# A minibinder for a blue-light sensor: reading the interface one side chain at a time

The target is a Flavobacteriaceae protein of the "sensors of blue light using FAD" family, possibly just one domain of it: MYTLTYESTATNTVQGIEMEELLEKARFNNQRDGITGCLIYYNGGFVQLLEGDKKKIEALYVKIKEDDRHKNVTLFSDDEISKRTFPNWGMAYYPINENHATKYEFEQFRRNLSMLSDLVEPTSSTAKQFWKKIKNLISDPPL

The starting design is an 85-residue minibinder: GVSRRYLAFAIALAKSKKVKSVRLDSEGRVFVQLKDRDEPLVMPARYFEAPESEVDKLGIDPEDYDELEVSIDGDGNIVVRKRRR

Backbone model:
Amino acid sequence: MYTLTYESTATNTVQGIEMEELLEKARFNNQRDGITGCLIYYNGGFVQLLEGDKKKIEALYVKIKEDDRHKNVTLFSDDEISKRTFPNWGMAYYPINENHATKYEFEQFRRNLSMLSDLVEPTSSTAKQFWKKIKNLISDPPL
Amino acid sequence: GVSRRYLAFAIALAKSKKVKSVRLDSEGRVFVQLKDRDEPLVMPARYFEAPESEVDKLGIDPEDYDELEVSIDGDGNIVVRKRRR
Repeated sequence: MYTLTYESTATNTVQGIEMEELLEKARFNNQRDGITGCLIYYNGGFVQLLEGDKKKIEALYVKIKEDDRHKNVTLFSDDEISKRTFPNWGMAYYPINENHATKYEFEQFRRNLSMLSDLVEPTSSTAKQFWKKIKNLISDPPL
Repeated sequence: GVSRRYLAFAIALAKSKKVKSVRLDSEGRVFVQLKDRDEPLVMPARYFEAPESEVDKLGIDPEDYDELEVSIDGDGNIVVRKRRR
């Protein structure tokens, strides 16, 4: 099996309905292709980890780079793996309606990601780099 | 009642080796009971998502309940307990 993680910049603020449509399509396609992982959207950026068959992951990554909902897609780690970090996980995201997320909701999201990173044992260097990127990203809240 | 989406998230958490059980309520709060401590961790589930296909396998409508508790038994089966007050 293969895993990769990348970061990117959203080209526009992704709205709540648009985010739900993105997740629905990604969930369908990933389930079909046996791809697992985690997608985080925070402060106008994406960070995603993907796990699965190498050919299918590579084909998906080409489509991800062509997607106009983000730019500056930067792969920062990949590995060959024998065990998935996220065998039963879909996606996670920060709501983007959101003129809006109160300081309280933002703090809950950060705390929840930190707790999730403690519950999910990374099975690869790439999964460790994914969590390291996420923890760095959420340690510096937008003011 | 309990949301299908949040139950899917609770099931995914329950599969962690560190987790004894996961309770969830109709307000979207998830209470994660770890094996190595008494106090549960509280997580609002609204920012997270897991595949709902595991919920379909349970044969229940989570909207019928105010609170559910999820665990994984020694054989790897999903066990759901109905909690009422």

The site spans the target's helical residues from Leu23 to Gln31 and from Glu105 to Leu119, a strand running from Trp89 to Ala92, and nearby strand and loop residues. Every structure and effect on binding below is a model's presumably reasonable guess, and none has been measured. Each mutant is built on the current lead, the best design so far, and compared with it.

## The third strand and the loop that follows

What happens with asparagine in place of Pro44, in the binder's third strand?

Prediction: Binding is greatly strengthened. The starting design has no reliable docked arrangement, whereas the mutant settles with the backbone of Asn44 hydrogen-bonded to the target's Asn112. Proline restricts the backbone and lacks an amide hydrogen, so removing it may let this strand meet the target's helix. This mutant becomes the current lead.

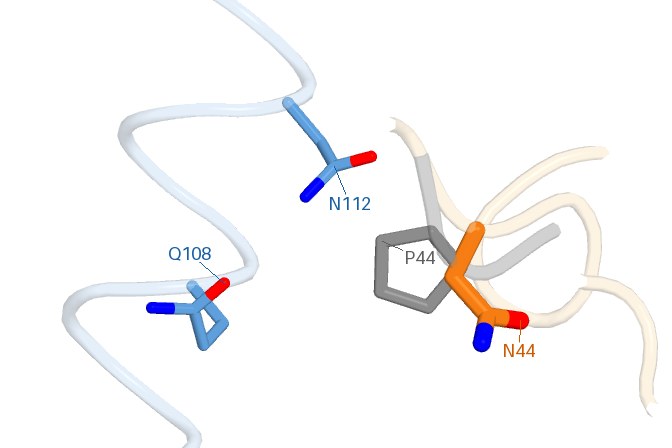
Asparagine in place of Pro44 near the target's Gln108 and Asn112, with the old side chain gray, the new one orange and target residues blue. In every panel, a dashed line is a polar contact in that particular model; a bond that most other predictions lack is treated as absent in the text.

How does aspartate in place of the binder's loop residue Glu49 fare?

Prediction: It ranks about level with the current lead. The shorter acid keeps the salt bridge to the target's Arg27 and also packs against it, while the backbone hydrogen bond moves from target Met91 to Ala92. The loop seems to accommodate either length, and Glu49 stays.

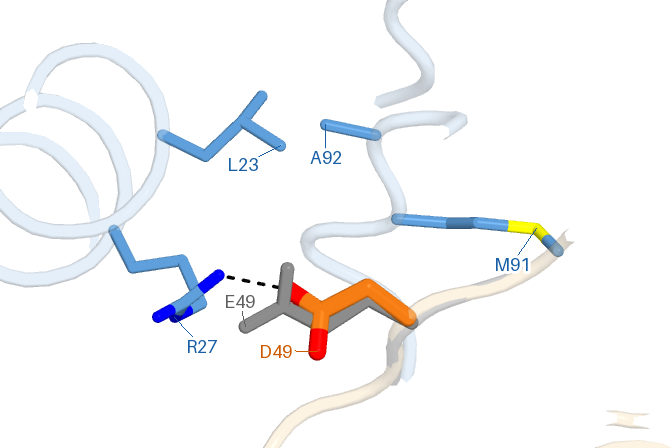
Aspartate in place of Glu49, with the target's Leu23, Arg27, Met91 and Ala92.

What about tyrosine in place of Arg46 together with arginine in place of Tyr47, in the same loop?

Prediction: The pair weakens binding. Neither residue at 46 makes a lasting contact. Tyr47 lies against the target's Gln108, Phe109 and Asn112, but Arg47 turns to target Tyr93, Tyr94 and Pro95 and forms a salt bridge with Glu20. Like charges also draw close: binder Arg5 to target Arg27, and binder Glu49 to target Glu20. These shifts may outweigh the new bridge, though the edits cannot be judged separately. Both are dropped.

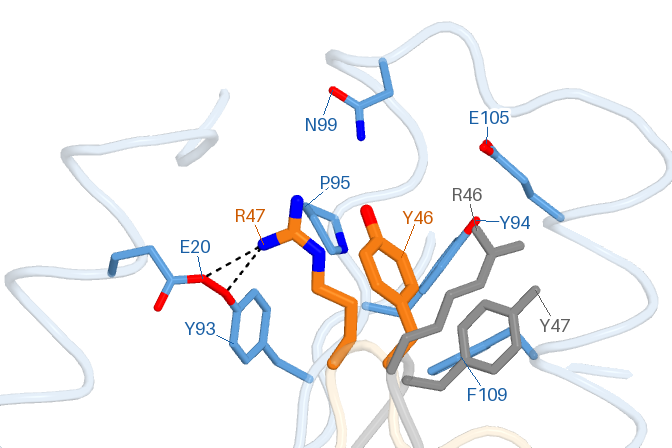
Tyrosine in place of Arg46 and arginine in place of Tyr47, with target residues including Glu20, Tyr93, Tyr94 and Pro95.

And alanine in place of Tyr47, on its own?

Prediction: This mutant is far inferior by the score. Ala47 touches the target's Tyr93 and makes a backbone hydrogen bond with Tyr94, but gives up the packing on Gln108, Phe109 and Asn112. Binder Met43 also leaves target Leu116, Phe48 leaves Ala92, and Lys18 loses its salt bridge to Glu121. The tyrosine ring probably steadies much of the interface, and it is kept.

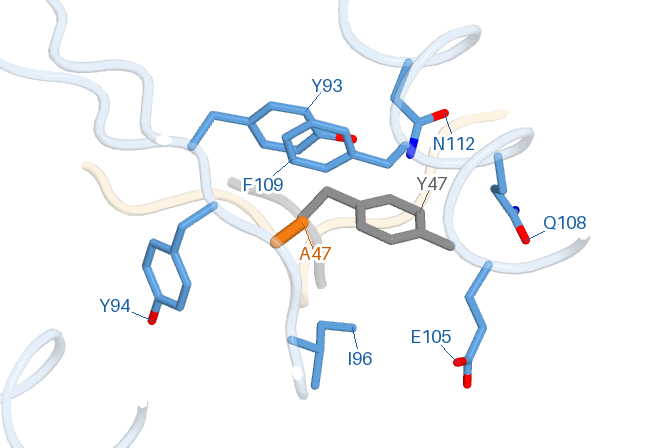
Alanine in place of Tyr47, with target residues including Tyr93, Tyr94, Gln108, Phe109 and Asn112.

## The first helix and its partners

What does glutamate in place of Leu13, in the binder's first helix, do?

Prediction: It is very harmful to binding. Leu13 only grazes the target's Leu116 and Leu119, yet with glutamate the model finds no dependable pose. A charge may be costly beside these greasy residues, or it may disturb the binder's own packing. Leu13 remains.

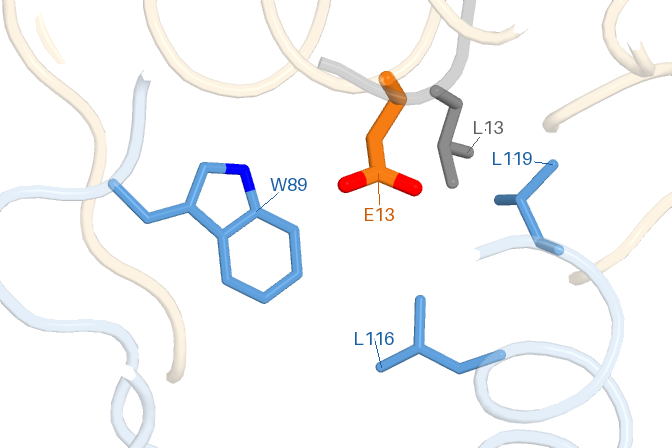
Glutamate in place of Leu13, with the target's Trp89, Leu116 and Leu119.

What if tyrosine in place of Phe9, in that helix, is combined with alanine in place of Tyr47?

Prediction: The mutant ranks far lower. In the current lead, Phe9 rests on the target's Leu116 and Tyr47 on Gln108, Phe109 and Asn112; the mutant has no convincing docked position. Since Ala47 alone is already very damaging, this says little about Tyr9. Neither edit is kept.

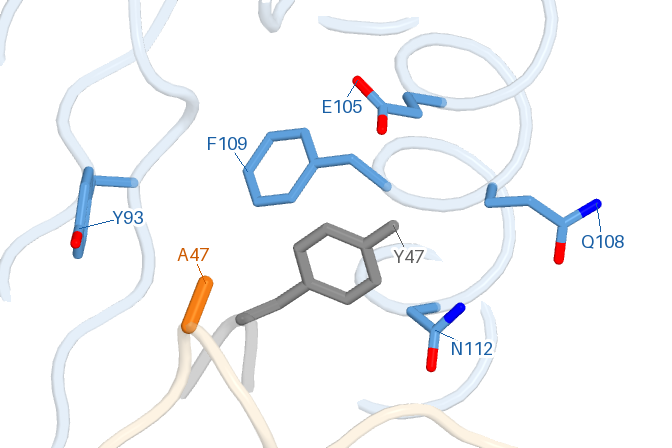
Alanine in place of Tyr47, with the mutant laid onto the earlier design's pose beside the target's Tyr93, Glu105, Gln108, Phe109 and Asn112.

How does the binder respond to phenylalanine in place of Ala12, in the first helix, plus aspartate in place of Ser53, in the second?

Prediction: Together they strengthen binding. Ala12 only brushes the target's Asn88, while the larger Phe12 reaches Phe86 and Val120, a natural nonpolar setting for an aromatic ring. Neither Ser53 nor Asp53 holds a contact here. The ring offers the more visible explanation, but no mutant isolates it. Both edits enter the current lead.

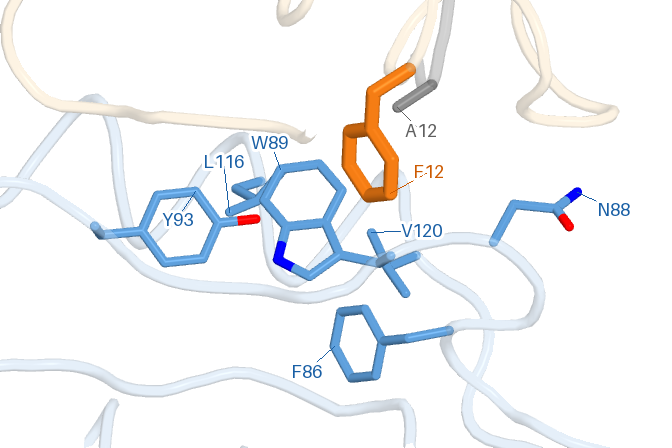
Phenylalanine in place of Ala12, with target residues including Phe86, Asn88 and Val120.

## The loop along the target's strand

What comes of methionine in place of the binder's loop residue Ala50?

Prediction: The edit is helpful. Ala50 has a glancing contact with the target's Trp89, and Met50 an equally light one with Gly90, which hardly explains the gain. Nearby adjustments may contribute: binder Phe12 adds target Pro87 and Glu49 packs on Leu23, although Pro51 leaves Trp89. Met50 is carried forward.

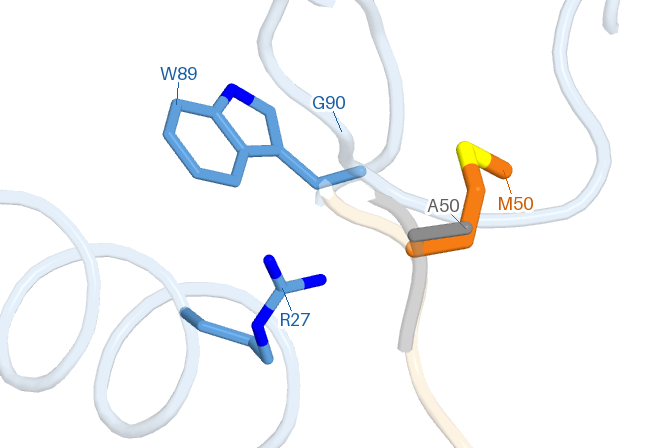
Methionine in place of Ala50, with the target's Arg27, Trp89 and Gly90.

What about tryptophan in place of Met50?

Prediction: The mutant is superior by the score. Trp50 packs against the target's Gly90 and Phe86, and binder Phe9 regains contact with target Leu116. Glycine has no side chain, so it plausibly leaves room for a broad ring to lie on the strand and reach the neighboring phenylalanine. Trp50 joins the current lead.

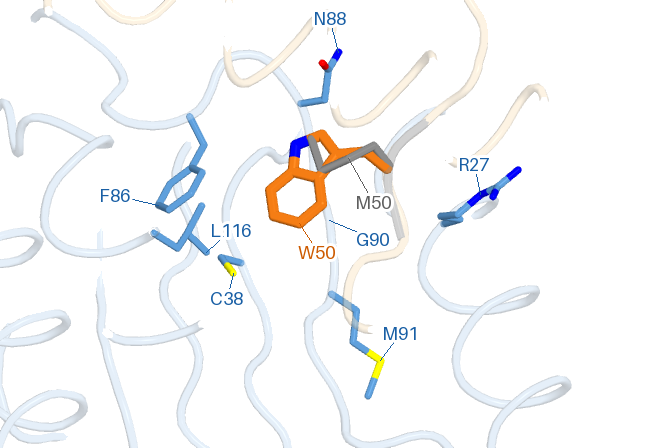
Tryptophan in place of Met50, with target residues including Phe86, Gly90 and Leu116.

What is the effect of phenylalanine in place of Tyr47 along with aspartate in place of Trp50?

Prediction: Binding is weakened sharply. By now Tyr47 has a backbone hydrogen bond with the target's Tyr93 and packs on Tyr94, Pro95, Gln108, Phe109 and Asn112. Phe47 keeps all but Tyr94 and Asn112. Asp50 gives up target Phe86 and Gly90 and merely skims Asn88 and Trp89. A small acid seems a poor substitute for the broad ring, but the missing tyrosine hydroxyl may matter too. The current lead stands.

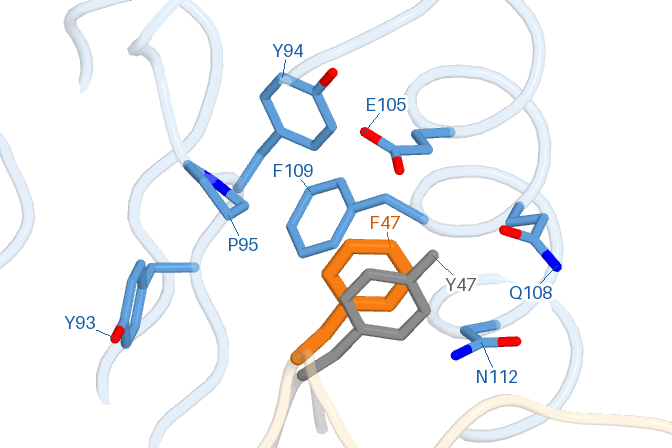
Phenylalanine in place of Tyr47, with target residues including Tyr93, Tyr94, Pro95, Phe109 and Asn112.

How does glutamine in place of Glu49 compare?

Prediction: It is harmless, with no clear gain either. Both residues pack on the target's Leu23 and Tyr93 and make a backbone hydrogen bond with Met91. Glu49 no longer forms its salt bridge to target Arg27 in the current lead, which may be why the charge is dispensable. Glu49 is retained.

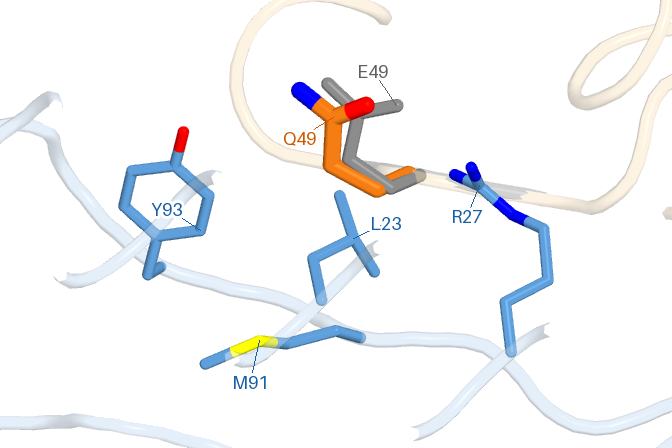
Glutamine in place of Glu49, with the target's Leu23, Arg27, Met91 and Tyr93.

## The loop and its neighbors in the strand and helix

What happens with glutamine in place of Tyr47?

Prediction: This edit ranks much lower. Gln47 keeps the backbone bond with the target's Tyr93 and the packing on Phe109, and adds hydrogen bonds to Asn112 and the backbone of Glu105 and Phe109. However, it stops packing on Tyr94, Pro95, Gln108 and Asn112, and binder Phe9 leaves target Leu116. Extra hydrogen bonds apparently cannot replace the ring's coverage, so Tyr47 stays.

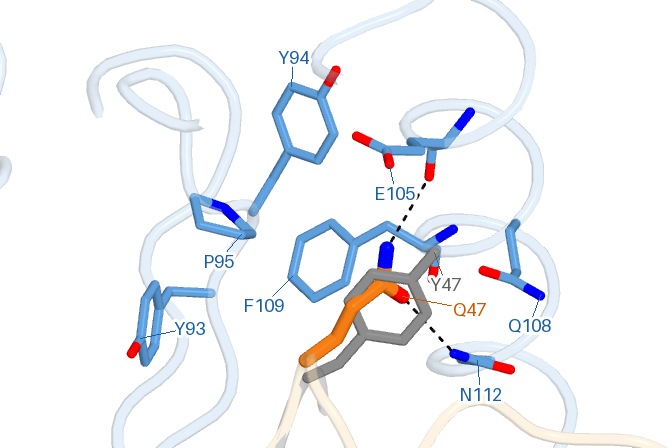
Glutamine in place of Tyr47, with target residues including Tyr93, Glu105, Phe109 and Asn112.

And alanine in place of Glu49?

Prediction: Binding is essentially unchanged. Ala49 loses the target's Tyr93 but keeps Leu23 and the backbone bond with Met91. Meanwhile binder Arg5 hydrogen-bonds to target Tyr93, and Trp50 gains contacts with Cys38 and Asn88. With aspartate, glutamine and alanine all tolerated, position 49 seems to work mainly through its backbone. The edit is not adopted.

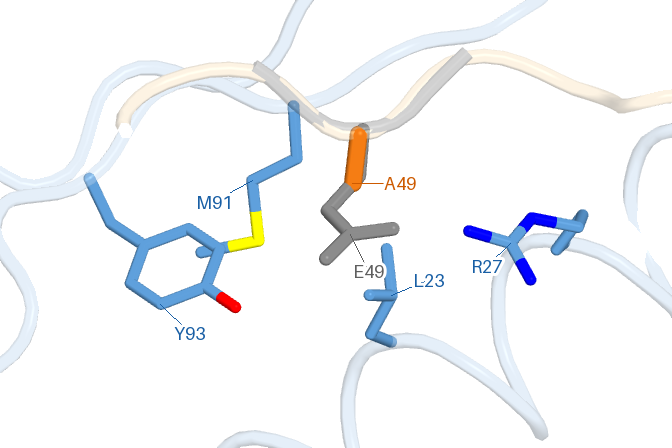
Alanine in place of Glu49, with the target's Leu23, Arg27, Met91 and Tyr93.

What about leucine in place of Met43, in the third strand, with tyrosine in place of Trp50?

Prediction: The combination is strongly harmful. Met43 spans the target's Asn112, Met115 and Leu116, whereas the shorter, branched leucine reaches only Met115. Tyr50 keeps target Gly90 and adds packing and a hydrogen bond at Asn88, but lets go of Phe86. Either loss of nonpolar contact could be responsible, and both edits are set aside.

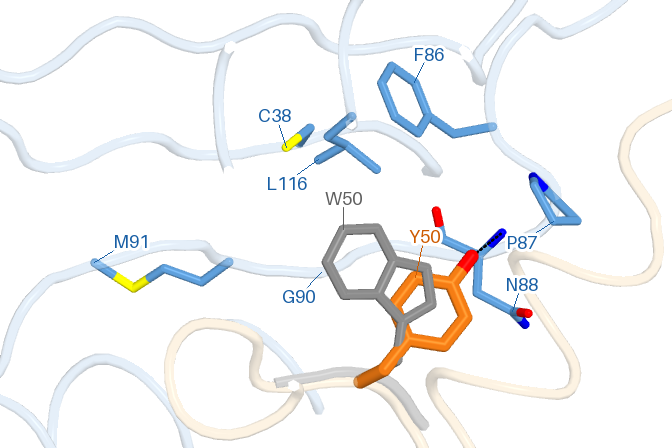
Tyrosine in place of Trp50, with target residues including Phe86, Asn88 and Gly90.

How does threonine in place of Tyr47 fare?

Prediction: It greatly weakens binding. Thr47 preserves the backbone bond with the target's Tyr93 and touches Tyr94 and Phe109, but misses Pro95, Gln108 and Asn112. Binder Phe9 again loses target Leu116. Like alanine and glutamine, threonine probably covers too little of this surface. Tyr47 is kept.

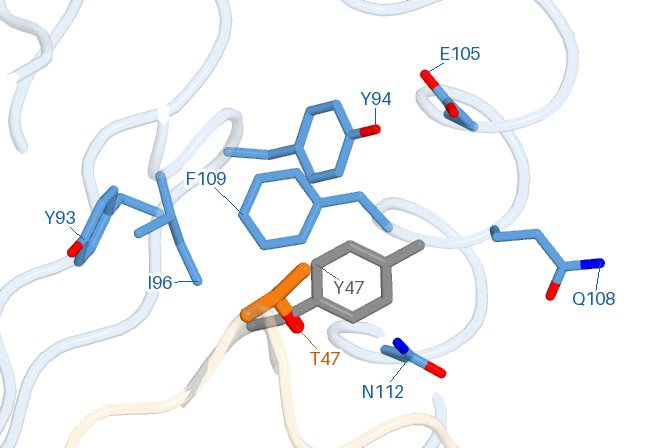
Threonine in place of Tyr47, with target residues including Tyr93, Tyr94, Gln108, Phe109 and Asn112.

What follows from serine in place of Phe12 together with methionine in place of the loop residue Phe48?

Prediction: The mutant is much inferior by the score. Ser12 holds none of the ring's contacts with the target's Phe86, Pro87 and Val120. Met48 keeps target Ala92 and Asn112 but loses Leu116, as do binder Phe9 and Met43. Removing two rings appears to loosen the nonpolar center, though each edit's share is unknown. Neither is carried forward.

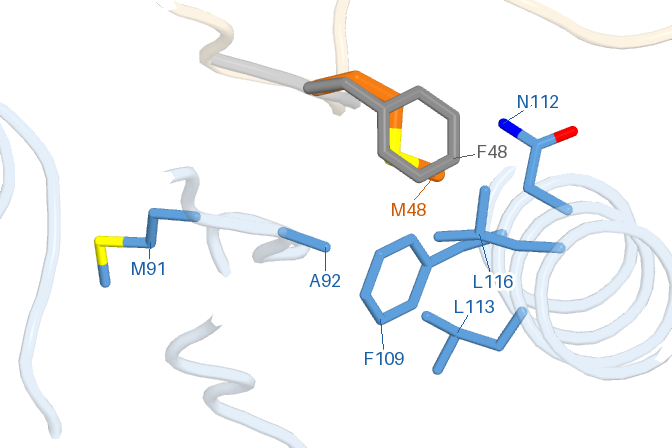
Methionine in place of Phe48, with target residues including Ala92, Asn112 and Leu116.

## The whole interface

The best design carries phenylalanine in place of Ala12, asparagine in place of Pro44, tryptophan in place of Ala50 and aspartate in place of Ser53: GVSRRYLAFAIFLAKSKKVKSVRLDSEGRVFVQLKDRDEPLVMNARYFEWPEDEVDKLGIDPEDYDELEVSIDGDGNIVVRKRRR

It ranks far above the starting design, and its modelled interface is a confident one.

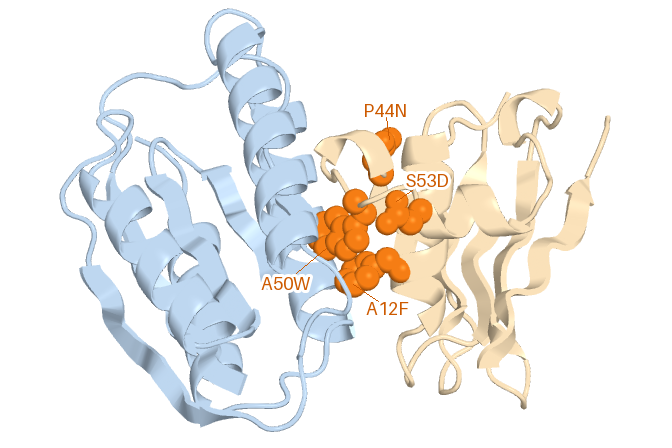
The final complex, with the target pale blue, the binder pale orange and side chains that differ from the start as orange spheres.

## What this target wants from a binder

The predictions favor broad nonpolar coverage. Tyrosine at binder position 47 has the strongest support, bridging the target's Tyr94 and Pro95 to Gln108, Phe109 and Asn112. At binder position 50, over target Gly90 and Phe86, tryptophan ranks above methionine, and methionine above alanine.

Binder Phe12 covers target Phe86, Pro87 and Val120, while binder Phe9, Met43 and Phe48 converge on target Leu116. These look worth keeping, although they are only edited in pairs. Binder Val32 and Leu41 add packing on target Leu119.

Backbone hydrogen bonds tie binder Asn44, Tyr47 and Glu49 to target Asn112, Tyr93 and Met91, respectively, and the side chain at 49 can vary. At the rim, binder Lys18 pairs with target Glu121, and binder Asp53 now hydrogen-bonds to target Gln31.

The predictions argue against proline at binder position 44, glutamate at 13, and trading the ring at 47 for a smaller side chain, even one that makes more hydrogen bonds.